Client: The target is a bacterial HTH HARE-type domain-containing protein, with this sequence: MATKKTTKKAPAKKVTKTTRAAKPDGKLSQLDAAVKVLGESGTPMTTKAMIEAMATKGYWTSPGGATPAQTLYSAILRELQKKGADARFTKVDRGQFTLKQ

The starting nanobody is: EVQLVESGGGVVQPGGSLRLSCAASGFTLSGQPLYWYRQAAGIERELIASIISGGTLKYVDSVKGRFTISRDNSENTMYLQMNSLRAEDTGLYYCAAIDRRGNIGTFYWGQGTLVTVSS

Predicted structure:
């Protein structure tokens, strides 16, 4: 059973639950769009700035009734807490983030 | 304790060149994200060049091919070589760096050095 291409911890949720494969329509998950705009900007950004950039570029737009900058901020902090060294972000002063790599 | 100190700004004619320096003390630039920003009168600071993790260089289109960011680890100093300067390059130039330690980083700014490009 060619069973385990991702045997090292293939935490099923992470490799399949993320919607990274849904990019042909130009829409990404909020976190994936944040990674993309941070890489394109080459500078730290606040979550408000990231939300504006991803909406302008068509990568992600807020569903109705949401507070998208605050939601993104919380999502990034959860990734930092949950993934530790594997998180894709570094938190910087004044509510800014950059890519960890 | 941490300082970034820019130097090398001045008045230059269009088509001229300047080299800005940014000496760091209180932390080591090697391996850290490094940036140059500029601020023209009446507008917000804009990123113009960066060295990101892994050493990848990035430039905004308006300076690409004319400006080069670099780092000298032995002098703990970063540079911006500016060639083919234009009047619209006039402004205050700031170096910046992140002292990144794992998932947390602290962003430090220099105080700025003025570049004036005038005929």
């Amino acid at each position: 059973m060619a069973t385990k291409k991702t045997t090292k911890k293939a935490p099923a949720k992470k490799v399949t639950k993320t919607t990274r494969a849904a990019k042909p329509d130009g829409k990404l998950s909020q976190l994936d769009a944040a990674v993309k705009v941070l890489g394109e900007s080459g500078t730290p950004m606040t979550t408000k700035a990231m939300i504006e950039a991803m909406a302008t570029k068509g990568y992600w737009t807020s569903p109705g009734g949401a507070t998208p900058a605050q939601t993104l901020y919380s999502a990034i902090l959860r990734e930092l807490q949950k993934k530790g060294a594997d998180a894709r972000f570094t938190k910087v002063d004044r509510g800014q983030f950059t890519l960890k790599q | 304790e941490v300082q970034l100190v820019e130097s090398g700004g001045g008045v230059v004619q269009p088509g001229g060149s300047l080299r800005l320096s940014c000496a760091a003390s209180g932390f080591t630039l090697s391996g850290q994200p490094l940036y140059w920003y500029r601020q023209a009168a009446g507008i917000e600071r804009e990123l113009i060049a960066s060295i990101i993790s892994g050493g990848t260089l990035k430039y905004v289109d308006s300076v690409k091919g004319r400006f080069t960011i670099s780092r000298d680890n032995s002098e703990n100093t970063m540079y911006l070589q500016m060639n083919s300067l234009r009047a619209e390059d006039t402004g205050l130039y700031y170096c910046a760096a992140i002292d990144r330690r794992g998932n947390i980083g602290t962003f430090y700014w220099g105080q700025g050095t003025l570049v004036t490009v005038s005929s």

Consultant: Everything said here about structures and binding outcomes comes from computational prediction, not from measurement.

Client: Numbering residues sequentially along each chain, what does S53V in the nanobody's CDR2 do?

Consultant: Computed binding stays about the same, so the starting design remains the incumbent, the best so far. S53 rests against the target's Q101 and hydrogen-bonds to its backbone. Valine has no hydroxyl for that bond, which suggests the bond matters little, though the mutant cannot be placed reliably on the target.

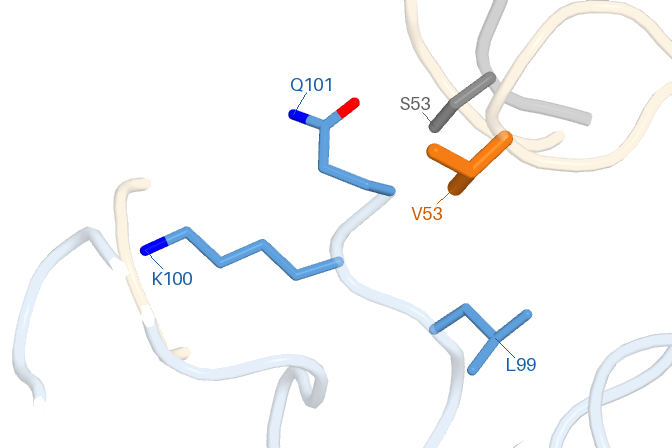
S53V beside target L99, K100 and Q101, with the old side chain in gray, the new one in orange and target residues in blue. Throughout, dashed lines are the polar contacts of just the one model drawn; only those that persist from model to model count as bonds in the text.

Client: What about N103D in CDR3?

Consultant: This mutant is expected to be a weaker binder. N103 lies against target L80, hydrogen-bonds to target K100 and the backbone of G84, and pairs backbone to backbone with target K91. Aspartate has a similar shape, but it is charged and its side chain cannot donate a hydrogen bond. Losing the bond to G84 may be the cost, although there is no dependable pose to confirm it.

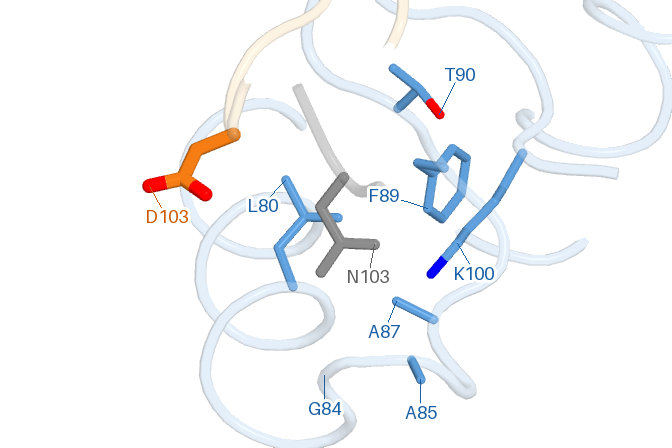
N103D among target L80, G84, T90 and K100.

Client: And P33D in CDR1?

Consultant: It is predicted to improve binding, and the mutant becomes the incumbent. Proline has no lasting contact with the target, while aspartate just brushes target T98 and Q101. Elsewhere, the binder's G31 backbone gains a hydrogen bond to target Q101, and its R100 gains one to target T90. In exchange, binder S53 and I98 stop resting on target Q101 and P44 respectively, and the binder's G102 backbone loses its bond to T90. The benefit may come from the loops settling differently once the rigid proline is gone.

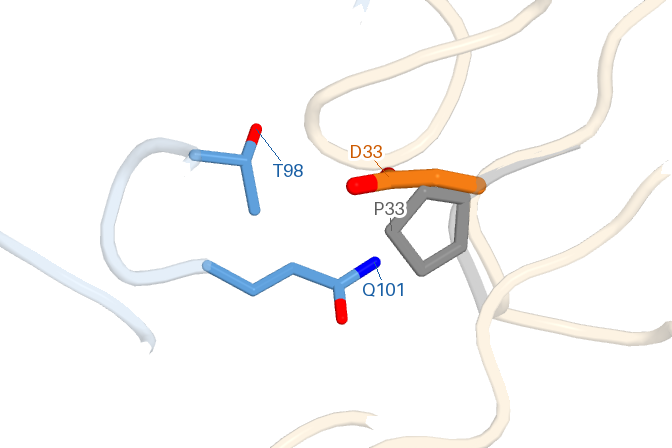
P33D near target T98 and Q101.

Client: How does R100E in CDR3 fare on that background?

Consultant: Computed binding goes down sharply. R100 hydrogen-bonds to target T90 and the backbone of target L99, and lies along T90 and Q101. Glutamate is shorter, oppositely charged and unable to donate those bonds, so it probably cannot hold this patch. No trustworthy pose emerges for it.

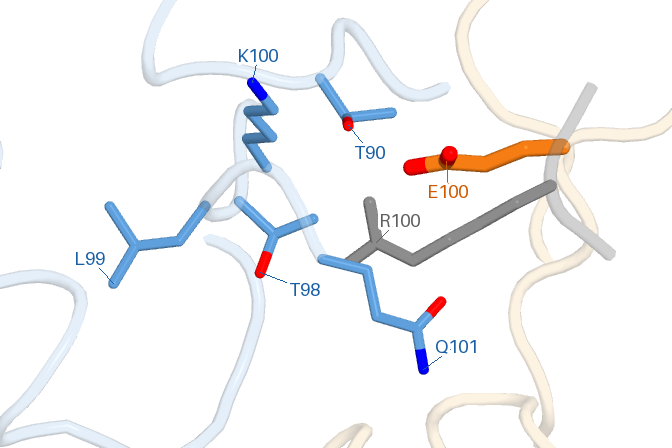
R100E with target T90, L99 and Q101.

Client: What if the edit is R100Y?

Consultant: That mutant is expected to be a much weaker binder, and its placement is uncertain. Tyrosine is large and can donate a hydrogen bond, but its stiff ring seems a poor substitute for a flexible arginine reaching both target T90 and L99. Since tyrosine is neutral, an added negative charge cannot explain both losses here.

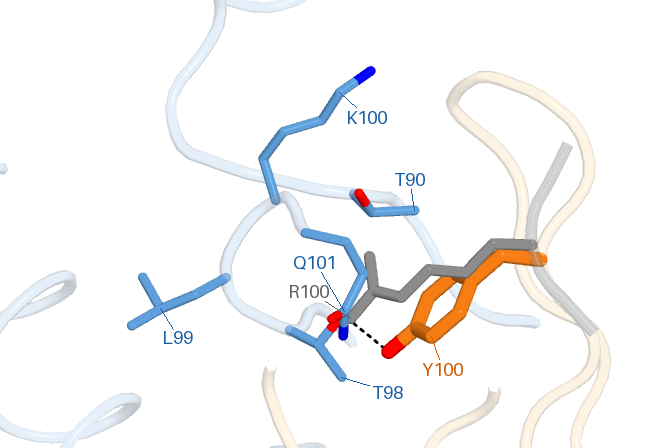
R100Y beside target T90, L99 and Q101.

Client: What happens with Q32S in CDR1?

Consultant: The edit is predicted to impair binding. Q32 only grazes target Q101, and the serine mutant has no reliable pose. So faint a contact does not readily explain the loss.

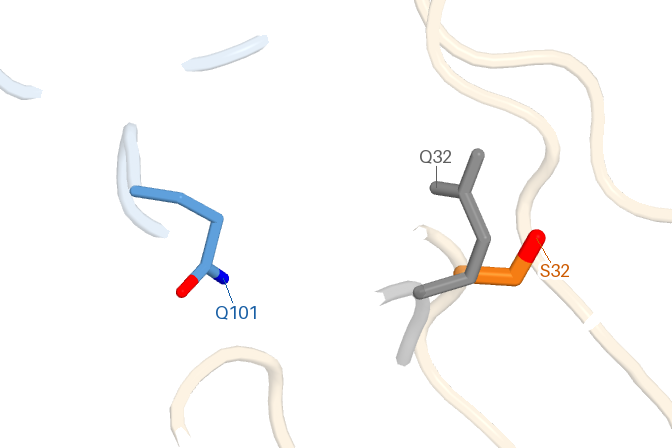
Q32S near target Q101.

Client: And I52T in CDR2?

Consultant: Computed binding goes down. I52 sits against target G42, whereas the smaller, more polar threonine keeps no consistent contact. Binder S53 picks up a hydrogen bond and packing with target Q101, and binder I98 regains target P44, but binder F107 comes off target V92. Glycine leaves the target's backbone exposed, and isoleucine plausibly covers it better.

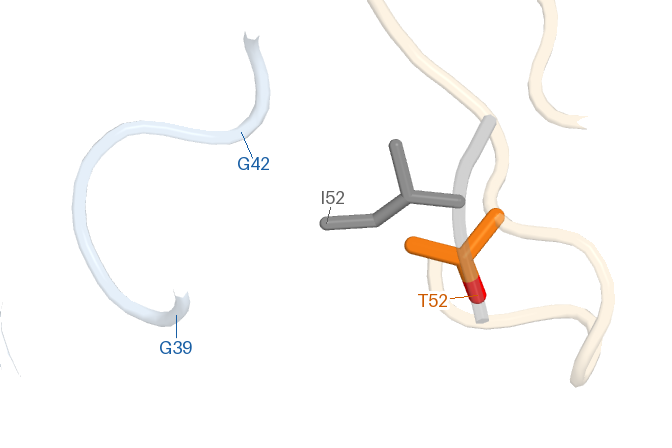
I52T facing target G39 and G42.

Client: What does F107Q in CDR3 do?

Consultant: It is predicted to impair binding severely. The phenylalanine ring rests on target P44 and V92, both nonpolar. Glutamine's polar amide is probably ill suited to that surface, although the mutant's pose is too uncertain to show its contacts.

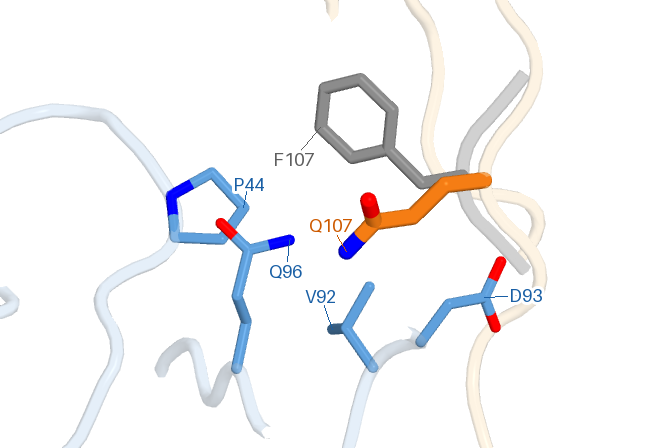
F107Q with target P44, V92, D93 and Q96.

Client: Back at binder position 100, how about R100T?

Consultant: A far weaker binder is expected, with no dependable pose. Threonine has a hydroxyl but seems much too short to span target T90, L99 and Q101. Taken with glutamate and tyrosine, it suggests that this site needs arginine's combination of reach and hydrogen-bond donors, and perhaps its charge.

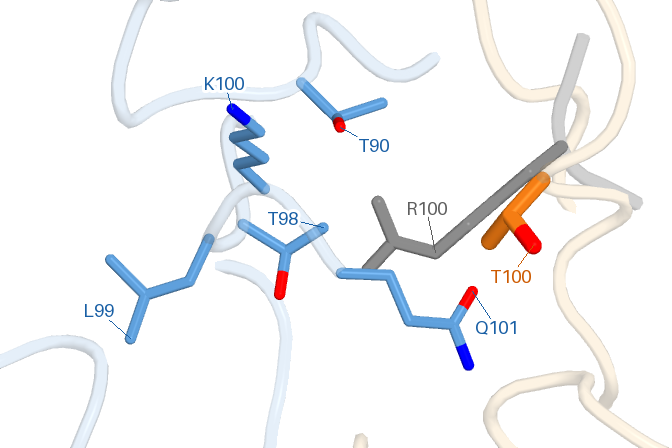
R100T near target T90, L99 and Q101.

Client: And Y35I in CDR1?

Consultant: Computed binding drops steeply. Y35 lies against target T43 and P44, and aromatic rings often stack well on proline. Isoleucine is hydrophobic but lacks that broad, flat face, which may be what counts here. Where the mutant would sit is unresolved.

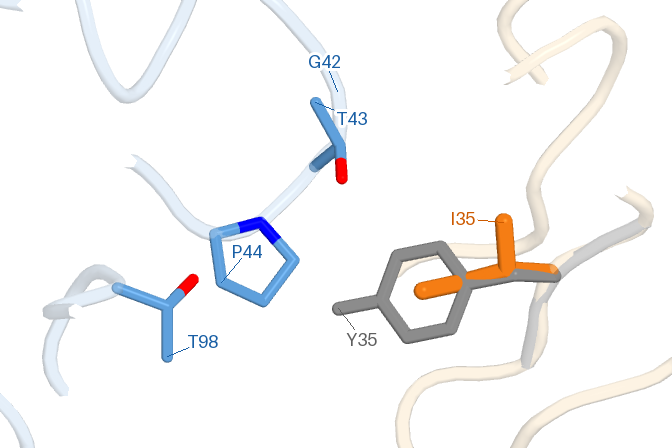
Y35I beside target G42, T43, P44 and T98.

Client: What comes of F107L?

Consultant: This mutant is expected to be a much stronger binder, and it becomes the incumbent, carrying P33D+F107L. Where phenylalanine presses on target P44 and V92, leucine only skims target V92, D93 and Q96. Those lighter contacts do not account for so large a gain. One possibility is that leucine, nonpolar unlike glutamine yet smaller than phenylalanine, lets the surrounding interface fit more comfortably.

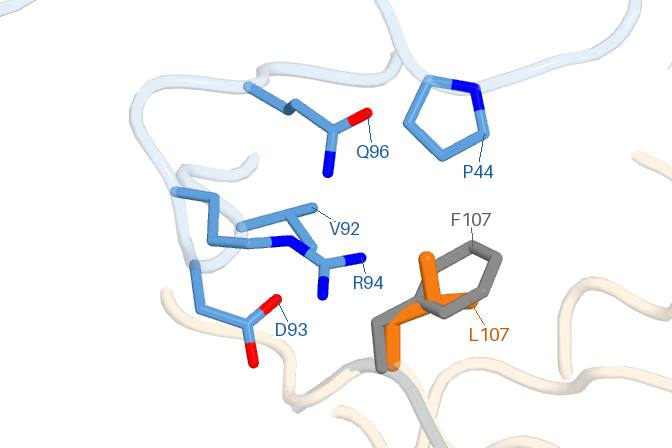
F107L among target P44, V92, D93 and Q96.

Client: What about L34I in CDR1?

Consultant: Computed binding goes up, making P33D+L34I+F107L the incumbent. Neither leucine nor isoleucine has a persistent target contact here, so the effect is presumably indirect. This position usually points into the nanobody's core, and a side chain branched closer to the backbone might adjust how the neighbouring D33 and Y35 are presented.

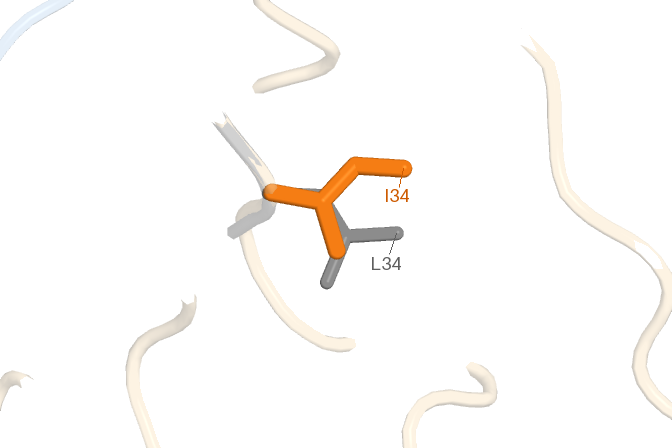
L34I, with no target residue close enough to be drawn.

Client: How does S53A do?

Consultant: Predicted binding is essentially unchanged, and the incumbent keeps its serine. In this background S53 hydrogen-bonds to the backbone of target K100, while alanine leans on target Q101 instead. As with valine earlier, the hydroxyl appears dispensable.

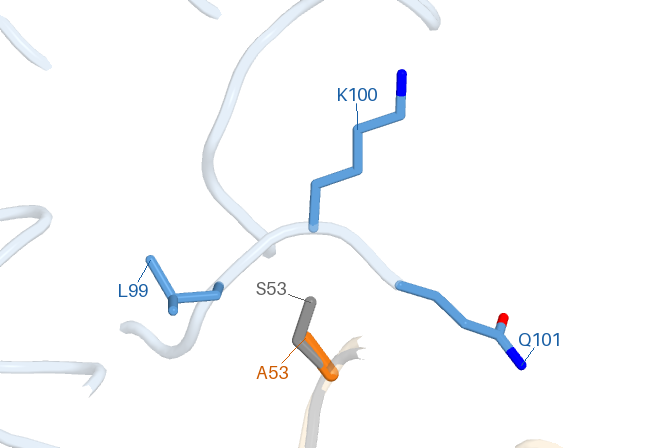
S53A beside target L99, K100 and Q101.

Client: And L107R?

Consultant: The edit is predicted to impair binding greatly. In the incumbent, L107 hydrogen-bonds through its backbone to target D93. Arginine could in principle pair with that aspartate, but no reliable pose supports the idea. A long, charged side chain probably fits badly beside the target's nonpolar P44 and V92.

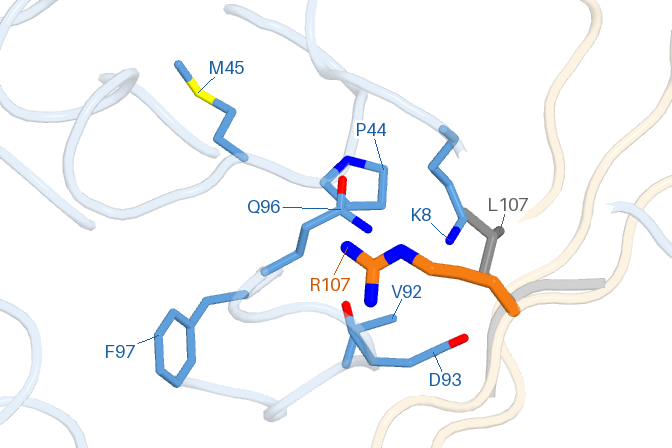
L107R with target P44, V92, D93 and Q96.

Client: What about T106R, next door in CDR3?

Consultant: Computed binding holds about level, so the incumbent stands. Threonine makes only glancing contact with target D93, and arginine does likewise. Placing an opposite charge nearby does not by itself create a useful salt bridge.

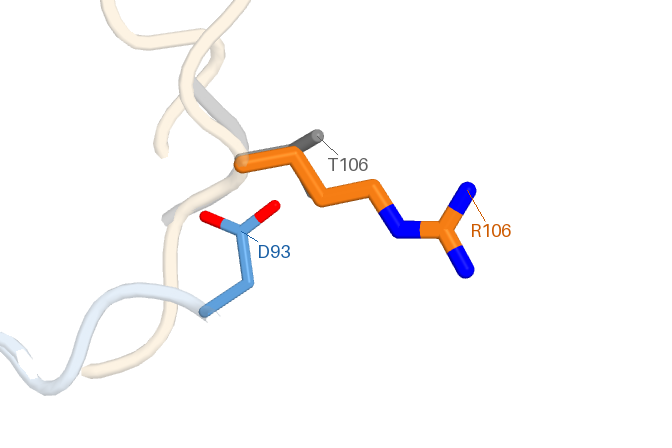
T106R near target D93.

Client: What does L107W do?

Consultant: It is expected to give a much weaker binder. Leucine's contact is its backbone bond to target D93, whereas tryptophan settles against target P44, and the nanobody shifts on the target. Binder S53 loses its bond to the backbone of target K100, and binder I98 leaves target T98. The bulky ring seems to win a local contact at the expense of the wider fit.

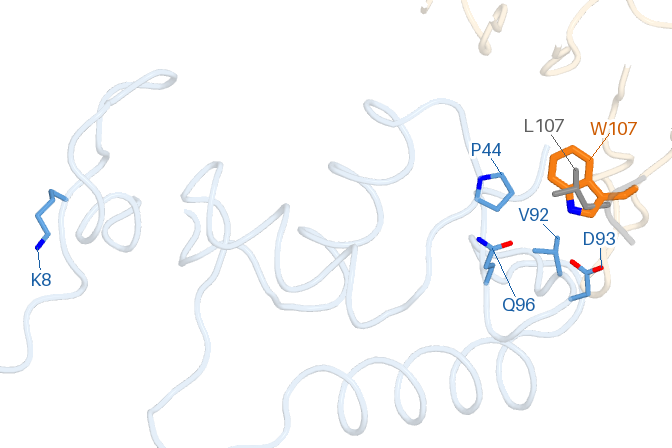
L107W among target P44, V92, D93 and Q96.

Client: And G105Q in CDR3?

Consultant: Computed binding goes down a long way. G105 makes a backbone-to-backbone hydrogen bond with target K91, which brings the chains close together. A glutamine side chain may crowd that approach or disfavor a backbone shape that glycine allows, but the mutant's pose is too doubtful to tell.

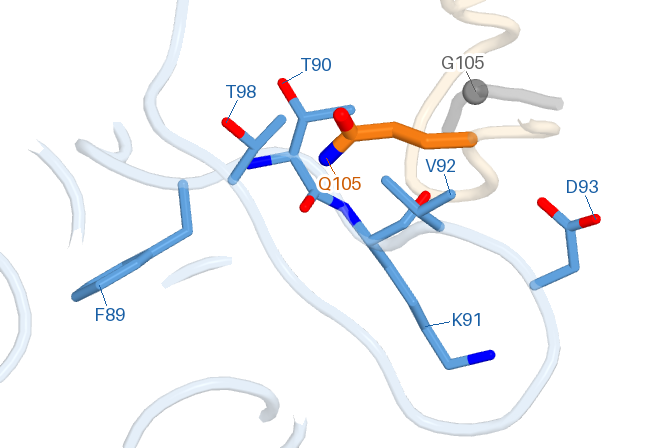
G105Q beside target T90, K91, V92 and D93.

Client: Which design comes out best overall?

Consultant: It is P33D+L34I+F107L, expected to be a much stronger binder than the starting nanobody, with moderate confidence in its modelled interface. Its sequence is: EVQLVESGGGVVQPGGSLRLSCAASGFTLSGQDIYWYRQAAGIERELIASIISGGTLKYVDSVKGRFTISRDNSENTMYLQMNSLRAEDTGLYYCAAIDRRGNIGTLYWGQGTLVTVSS

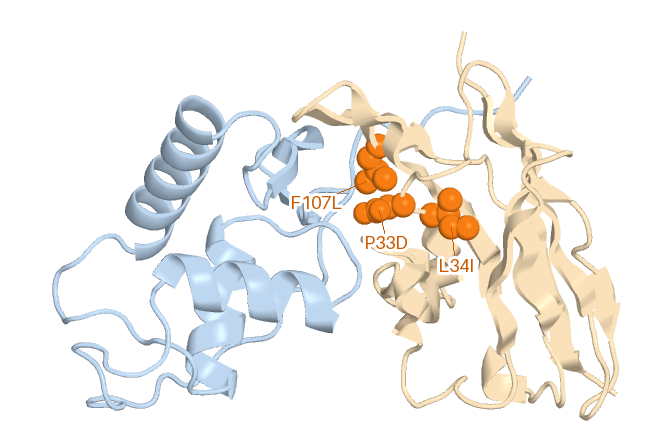
The whole final complex, with the target in pale blue, the binder in pale orange and the side chains of P33D+L34I+F107L as orange spheres.

Client: So what does this target want from a binder?

Consultant: The predictions favor a CDR3 that runs closely along the target's strand from T90 to D93, with backbone hydrogen bonds from binder N103 and G105 to target K91 and from binder L107 to target D93. On the binder, they favor glycine at 105, asparagine at 103 to reach target L80 and G84, and arginine at 100 to bridge target T90, L99 and Q101. Binder position 107 does best with a medium-sized nonpolar side chain, with leucine well ahead of phenylalanine.

A second patch, target G42 to P44, is best covered in these models by the binder's aromatic Y35 and nonpolar I52. Binder Y37, L47, S50 and K58 also contact that region, and I98 meets target T98, though no mutant tests them. In CDR1, aspartate at 33 and isoleucine at 34 are favored despite little or no direct contact. Binder positions 53 and 106 tolerate the edits tried.

The predictions argue against replacing the binder's R100, putting glutamine at 105, or putting a polar, charged or very bulky side chain at 107. They also disfavor trading the Y35 ring for isoleucine, shortening Q32 to serine, and placing threonine at 52 or aspartate at 103.